# Side-chain replacements in a minibinder against a LysR-type protein

The target was an HTH lysR-type domain-containing protein from Microbulbifer sp. A4B17, possibly a single domain of it.

Target sequence: MIPSDFQLGPLSAFVSPMRKLPFANLLVTFDAAARHLSFKEAAEELFITPSAVGHQVRALEKEHQTKLFVRLNRYLELTTIGKQYHRKIAGALQSLRRVTSELLDRS

Starting binder sequence: MSEDERFKERAREYIERAKEIIEEAGLSEKDIRKVMEIARLYTKLVAAAGSERERERFLELMEEGVELARREAEKLQ

A model of the two together, with the target as the first chain:
Amino acid sequence: MIPSDFQLGPLSAFVSPMRKLPFANLLVTFDAAARHLSFKEAAEELFITPSAVGHQVRALEKEHQTKLFVRLNRYLELTTIGKQYHRKIAGALQSLRRVTSELLDRS
Amino acid sequence: MSEDERFKERAREYIERAKEIIEEAGLSEKDIRKVMEIARLYTKLVAAAGSERERERFLELMEEGVELARREAEKLQ
């Protein structure tokens, strides 16, 4: 999420530790899974395996002690809490992707 | 003060401290604004969706970031 190794000295130094926040990566994976309602399609978007998507979603669910997805009649769906959680994060994640992309394009 | 408000206030203090350091280093105002926006967006995300443990970890990383920025700014002098 945060651009790696752009040469802004003190600027990059301030934000570089935030790349150590594994929680942010779990949210990126959750967002993709929530938009596609498919771990396979989320994995394709993120260039990782469906198994890795599943592990990351379960890690997020374990941290919050709640289920974010449920399987209904062969379909993957968000739980009520999962929908609320996605609503809370989607805008901030989209803004973060935009600002990060703009910063990389200027290097 | 609620835990959410306390978290946001602590994060803002780190952001302002970093901004002062970076401004004194004479870096581009446009790039400073973008980096501060990144930090504020991370704060918003963690405030909205983070556990207490994830919030504390984030504040530790912000403190580390301020210290790293200070050291880099000293190299420019």

All complexes were modelled, and all binding outcomes are predictions rather than measurements.

## D31E, A49S and L76A

In the starting binder, Asp31 formed a salt bridge with target Arg106, Ala49 met target His64 and Tyr85 through backbone hydrogen bonds, and Leu76 rested on target Pro10. The predicted effect of replacing all three was a large reduction in binding.

Ser49 kept the hydrogen bonds and reached target Phe23 and Leu27, but Glu31 lost the salt bridge and Ala76 made no lasting contact. These losses, or a hydroxyl among nonpolar groups, may have been responsible.

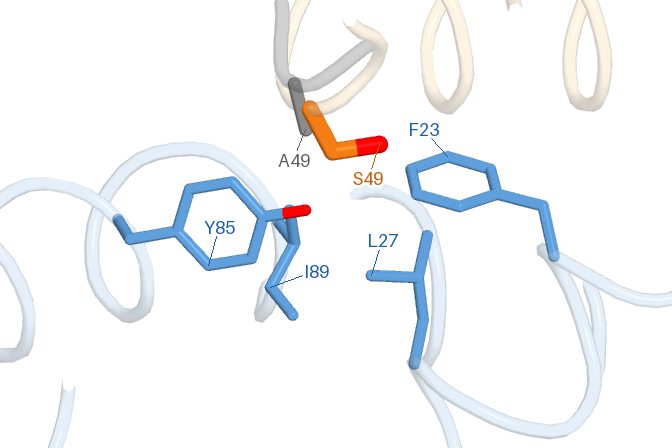
A49S beside target Phe23, Leu27, Tyr85 and Ile89, with the old side chain gray, the new one orange and target residues blue. Here and below, any dashes link polar atoms that lie close in one sampled model; the description keeps to bonds found in a majority of the models.

## M36L, E54T and L61D

Binder Met36 touched target Phe14, Glu54 lay against target Phe23 and Glu63 while hydrogen bonding to His64, and Leu61 covered target Pro17, Lys20 and Leu21. Predicted affinity after these replacements was lower than for the starting design, still the running best.

Thr54 gained a hydrogen bond to target Glu63 but lost the one to His64. Leu36 only grazed target Phe14, and Asp61 retained just Pro17, so reduced nonpolar coverage was a plausible cause.

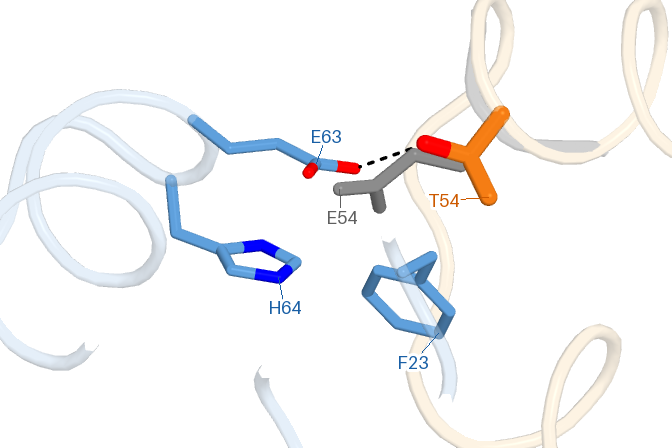
E54T with target Phe23, Glu63 and His64.

## A49M

Binder Ala49, at the end of helix 2, touched target Tyr85 in addition to making its backbone hydrogen bonds. The A49M variant was predicted to engage the target more strongly than the running best did, and was carried forward.

Met49 kept the hydrogen bond to target His64 and extended among Phe23, Leu27, Phe30, Leu60, Tyr85 and Ile89. Its long, flexible side chain apparently filled a hydrophobic pocket that alanine had left largely empty.

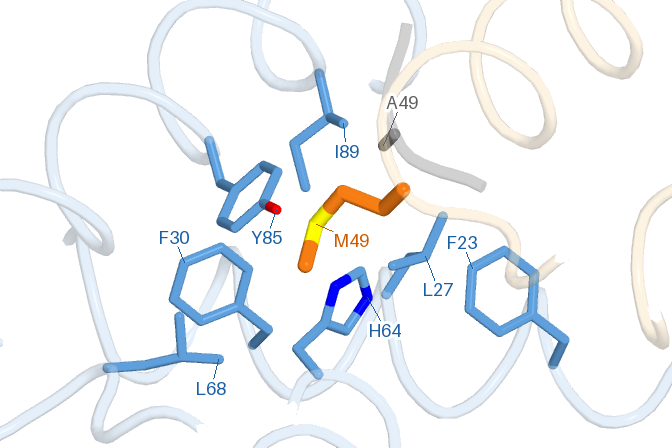
A49M among target Phe23, Leu27, Phe30, His64, Leu68, Tyr85 and Ile89.

## L27I, D31E and M49A

Binder Leu27, in the first loop, contacted target Pro10 and Leu11. Asp31 paired with target Arg106, and Met49 occupied the pocket. For complex formation, the computed consequence of these replacements was a loss.

Ile27 preserved the loop contacts, whereas Glu31 again failed to form the salt bridge and Ala49 withdrew to the pocket's edge. Emptying the pocket probably contributed, since the reverse replacement had helped on its own.

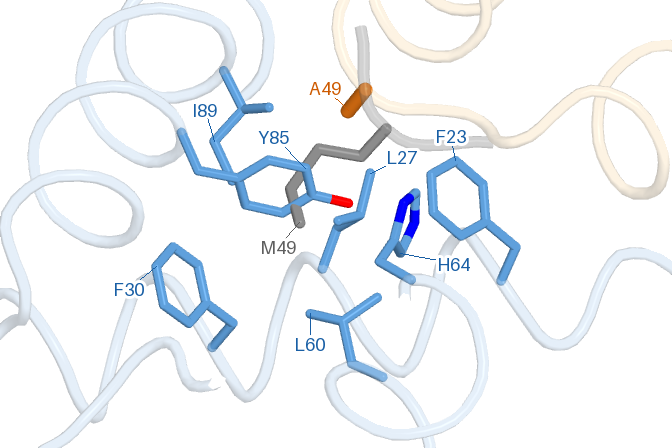
M49A among target Phe23, Leu27, Phe30, Leu60, His64, Tyr85 and Ile89.

## Y42V, M49L and M62I

Binder Tyr42, midway along helix 2, touched target Met1, Ile2, Met18 and Leu96. Met49 filled the pocket, and Met62 on helix 3 met target Phe14 and Met18. Against the running best, the modelled effect on binding was a large reduction.

Neither Val42 nor Ile62 held a stable contact, and Leu49 fell short of target Phe30 and Leu60. The branched side chains were all hydrophobic but seemingly lacked the necessary reach.

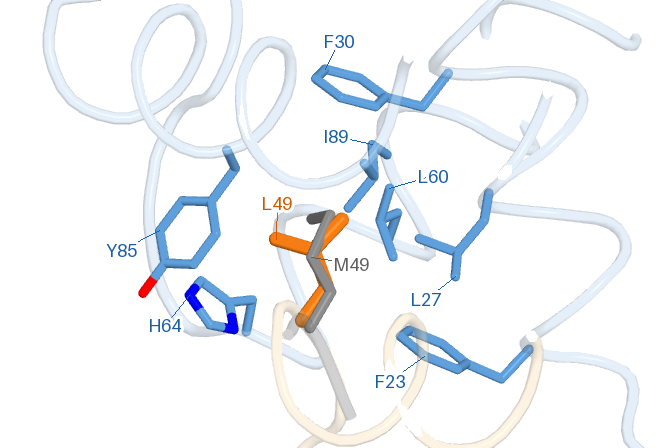
M49L with target Phe23, Leu27, Phe30, Leu60, His64, Tyr85 and Ile89.

## A18P and V35A

Binder Ala18 in helix 1 faced target Phe14, and Val35 in helix 2 touched target Leu11 and Val15. Predicted affinity following the two replacements was much lower.

Pro18 still touched target Phe14 and Ala35 kept Leu11, so the contacts explained little. Proline lacks the amide hydrogen needed within a helix and may have distorted helix 1.

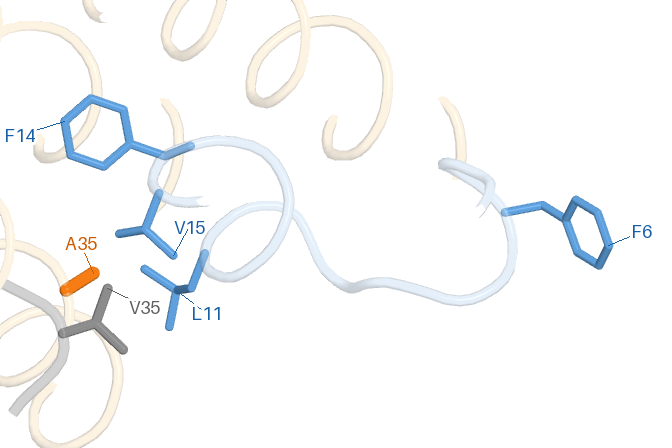
V35A near target Phe6, Leu11, Phe14 and Val15.

## I32W, V46E and E54A

Binder Ile32 contacted target Leu11, Val46 skimmed target Leu21 and Phe23, and Glu54 lay against target Phe23 and Glu63. This variant was predicted to engage the target far less strongly than the running best did.

No reliable binding arrangement emerged, leaving the new contacts unknown. Crowding by tryptophan or a carboxylate beside nonpolar target residues could have disrupted the fit.

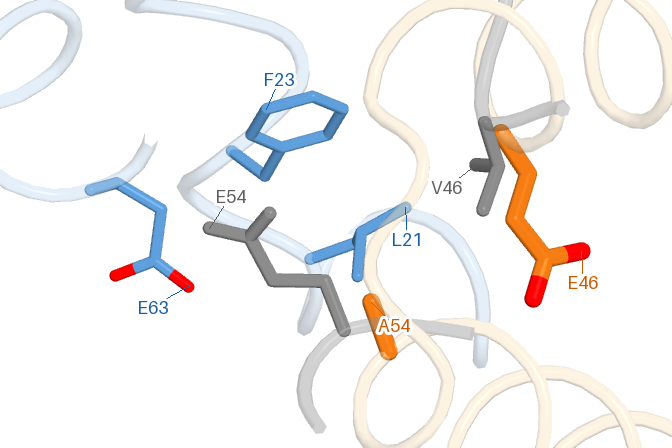
E54A and V46E, overlaid on the running best's pose, with target Leu21, Phe23 and Glu63.

## K34L and S51T

Binder Lys34 lay along target Val99 and Leu103, while Ser51, in the second loop, hydrogen bonded to target Glu63. The predicted consequence for complex formation was a loss.

Leu34 kept both neighbours and added target Glu102, and Thr51 kept the hydrogen bond. The contacts offered no clear explanation, although removing a positive charge near target Glu102 may have mattered.

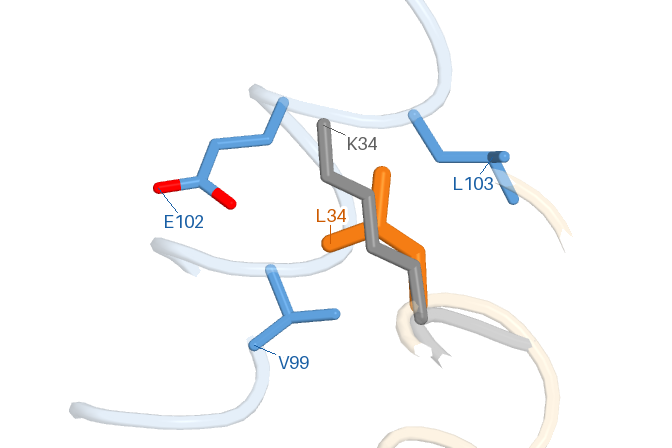
K34L beside target Val99, Glu102 and Leu103.

## Y42W

Binder Tyr42 sat among target Met1, Ile2, Met18 and Leu96. Judged against the running best, the computed effect of Y42W on binding was a reduction.

Trp42 exchanged target Met1 for Ala24 and Val28. Meanwhile, binder Leu45 lost target Leu27, and binder Met49 lost target Phe30 and Leu60. In this background, the larger ring may have unseated the neighbouring part of helix 2.

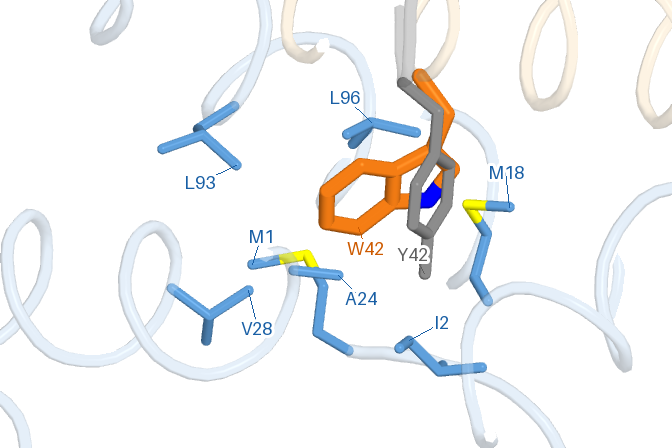
Y42W among target Met1, Ile2, Met18, Ala24, Val28, Leu93 and Leu96.

## E54L and M62A

Binder Glu54 touched target Phe23 and sat near the similarly charged Glu63, while Met62 covered target Phe14 and Met18. Modelled affinity following both replacements was much lower.

Leu54 removed the charge pairing and added target Leu21, but Ala62 only brushed target Pro17. Losing the methionine's coverage may have outweighed any benefit, though the leucine could also have been harmful.

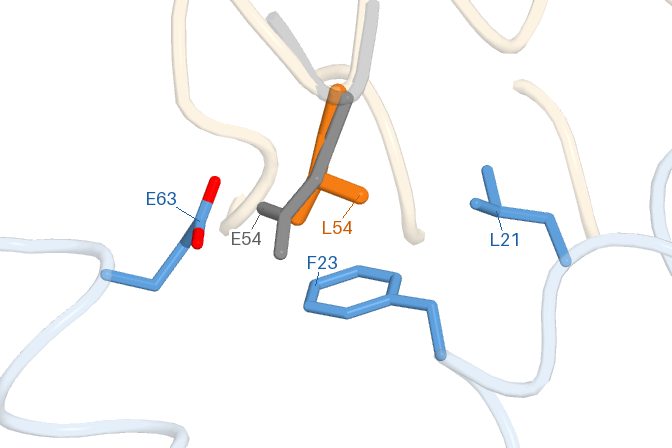
E54L with target Leu21, Phe23 and Glu63.

## L61R and L76Q

On helix 3, binder Leu61 contacted target Pro17, Lys20 and Leu21, and the near-terminal Leu76 contacted target Pro10. The variant was predicted to bind more strongly than the running best did, and both replacements were retained.

Arg61 stayed against target Pro17 and Leu21 and added a hydrogen bond to the Pro17 backbone, while Gln76 still touched target Pro10. Arginine's nonpolar stem and polar tip plausibly suited this site, although its contribution was not isolated.

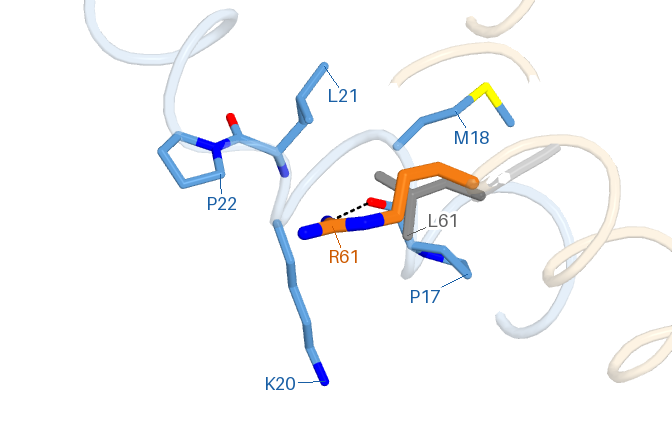
L61R beside target Pro17, Met18, Lys20, Leu21 and Pro22.

## I22F, V35A and Y42W

Binder Ile22 touched target Pro10 and Leu11, Val35 touched target Leu11 and Leu103, and Tyr42 now lay among target Met18, Arg19, Ala24 and Leu96. The predicted consequence for complex formation was a gain, making this variant the running best.

Phe22 extended to target Phe14, Ala35 kept only Leu11, and Trp42 matched the tyrosine's partners. Both V35A and Y42W had appeared in variants predicted to be weaker, so context evidently mattered. The smaller Ala35 may have made room for Phe22, as both bordered target Leu11.

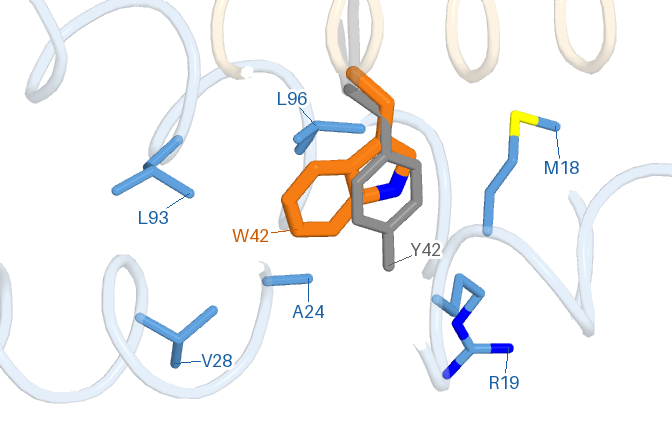
Y42W with target Met18, Arg19, Ala24, Val28, Leu93 and Leu96.

## L45Q and E54Q

Binder Leu45 on helix 2 nestled against target Ile89, Ala92 and Leu93, and Glu54 touched target Phe23 near Glu63. The modelled effect of the two glutamines on binding was a large reduction.

The variant could not be placed on the target with confidence. Burying a polar amide in the hydrophobic site of binder Leu45 was a likely cause, but E54Q could not be excluded.

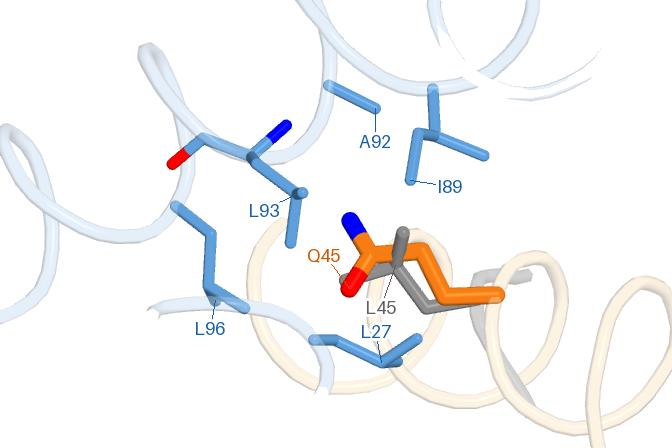
L45Q among target Leu27, Ile89, Ala92, Leu93 and Leu96.

## K34H, W42Y and E64M

Binder Lys34 contacted target Val99, Glu102 and Leu103, Trp42 contacted target Met18, Arg19, Ala24 and Leu96, and Glu64 touched target Pro17. Predicted affinity after these replacements was lower.

Tyr42 and Met64 kept their predecessors' partners, whereas His34 lost target Glu102. As with K34L, removing the lysine's charge may have contributed, so the result did not establish a preference between the aromatic rings.

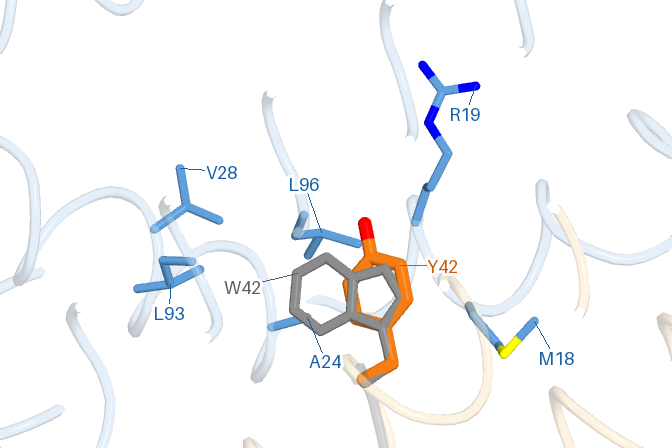
W42Y with target Met18, Arg19, Ala24, Val28, Leu93 and Leu96.

## I38L, A69R and E72Y

Binder Ile38 was surrounded by target Val15, Leu96, Val99, Thr100 and Leu103. On helix 3, Ala69 faced target Pro10 and Phe14, and Glu72 lay over target Gly9, Pro10 and Ala13. The variant was predicted to engage the target far less strongly than the running best did.

Modelling yielded no dependable complex. Arginine may have been too large for the close approach at binder position 69, though either other replacement could have disturbed the fit.

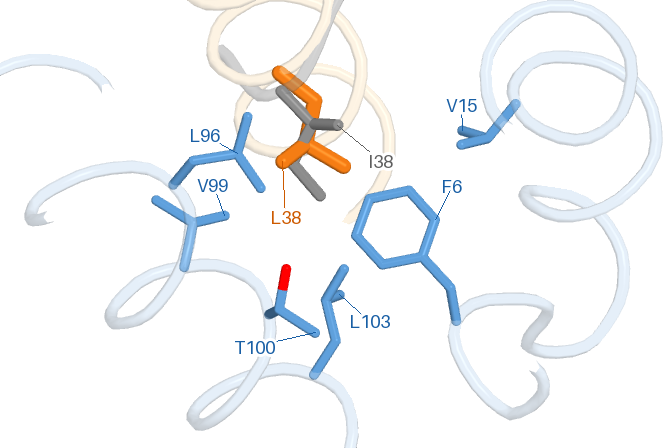
I38L among target Phe6, Val15, Leu96, Val99, Thr100 and Leu103.

## V66A

Binder Val66 on helix 3 rested against target Phe14. The computed consequence of V66A for complex formation was a loss.

Ala66 scarcely reached the ring, and no other contact changed. This single replacement suggested that valine's extra methyl groups helped to enclose target Phe14.

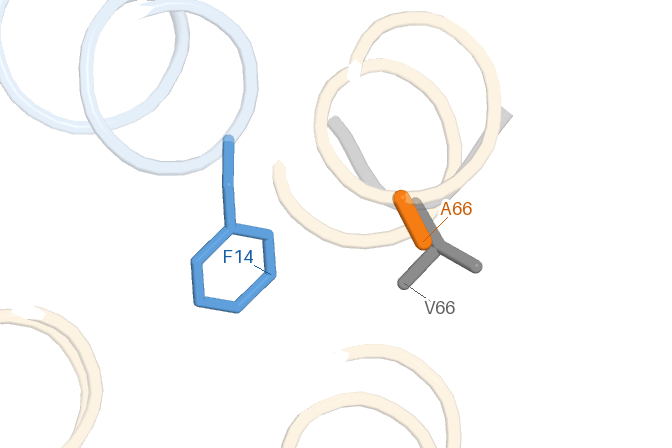
V66A beside target Phe14.

## R61K and M62E

Binder Arg61 touched target Pro17 and Leu21 and hydrogen bonded to the Pro17 backbone, while Met62 covered target Met18. The predicted effect on binding was a large reduction.

Lys61 retained only target Leu21 and lost the hydrogen bond, and Glu62 left target Met18. Positive charge alone apparently did not reproduce arginine's interactions, and glutamate was probably a poor match for a nonpolar surface.

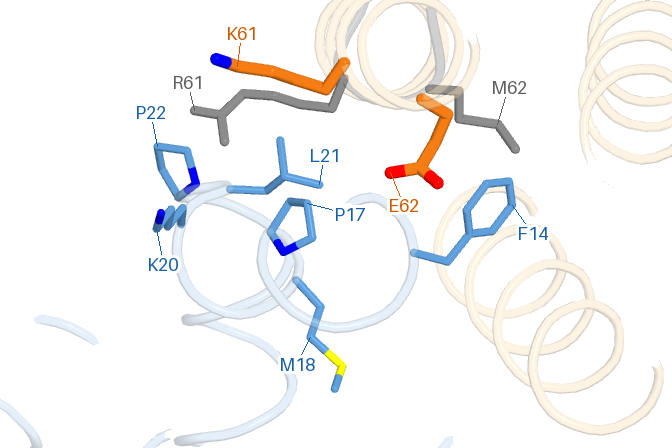
R61K and M62E near target Phe14, Pro17, Met18, Lys20, Leu21 and Pro22.

## E54I and A73L

Binder Glu54 lay on target Phe23 close to Glu63, and Ala73 touched target Pro10. Modelled affinity following these replacements was lower.

Ile54 kept target Phe23, and binder Arg53 gained a salt bridge to target Glu63. However, Leu73 made only marginal contact with target Pro10, which binder Leu27 also lost. The added bulk may have pushed this end of the interface apart.

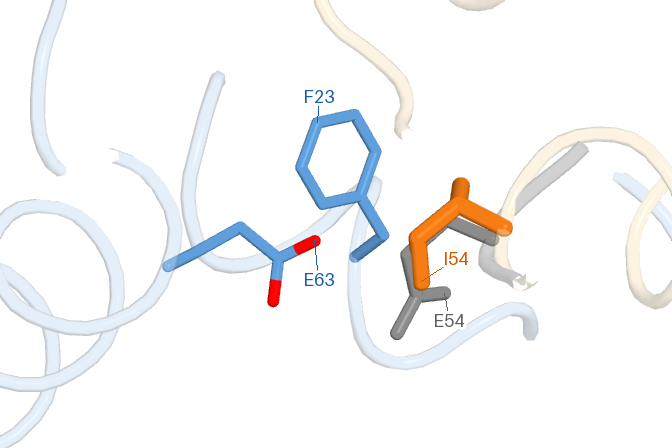
E54I with target Phe23 and Glu63.

## The final design and the target's preferences

The best design combined I22F, V35A, Y42W, A49M, L61R and L76Q. It had a confidently modelled interface and was predicted to bind far better than the starting design.

Final binder sequence: MSEDERFKERAREYIERAKEIFEEAGLSEKDIRKAMEIARLWTKLVAAMGSERERERFLERMEEGVELARREAEKQQ

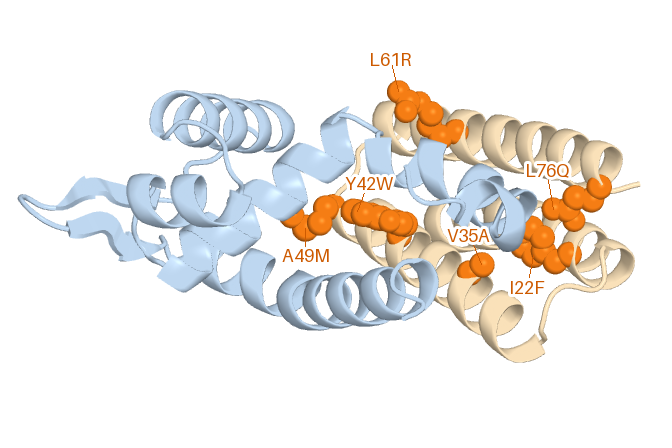
The final complex, with the target pale blue, the binder pale orange and side chains that differ from the start as orange spheres.

The predictions favored a largely hydrophobic interface carried by binder helices 2 and 3. The clearest preference was for long, flexible Met49 in the pocket lined by target Phe23, Leu27, Tyr85 and Ile89. Along the same helix, the better designs kept aliphatic Ile38 and Leu45 and an aromatic residue at 42, where tryptophan's value depended on its background. Binder Val66 and Met62 covered target Phe14 and Met18, and Phe22 with Ala35 accompanied a predicted gain near target Leu11.

At the edges, the predictions favored binder Arg61 at the target Pro17 backbone, Asp31 opposite target Arg106 and Lys34 near target Glu102, though none was tested alone. Every variant replacing binder Glu54 fared worse despite its proximity to target Glu63, but each carried other changes. The predictions argued against proline within helix 1, shorter side chains at binder positions 49, 62 and 66, polar groups at 45, 46 and 62, and bulk at 69 and 73, with most of this evidence coming from combined replacements.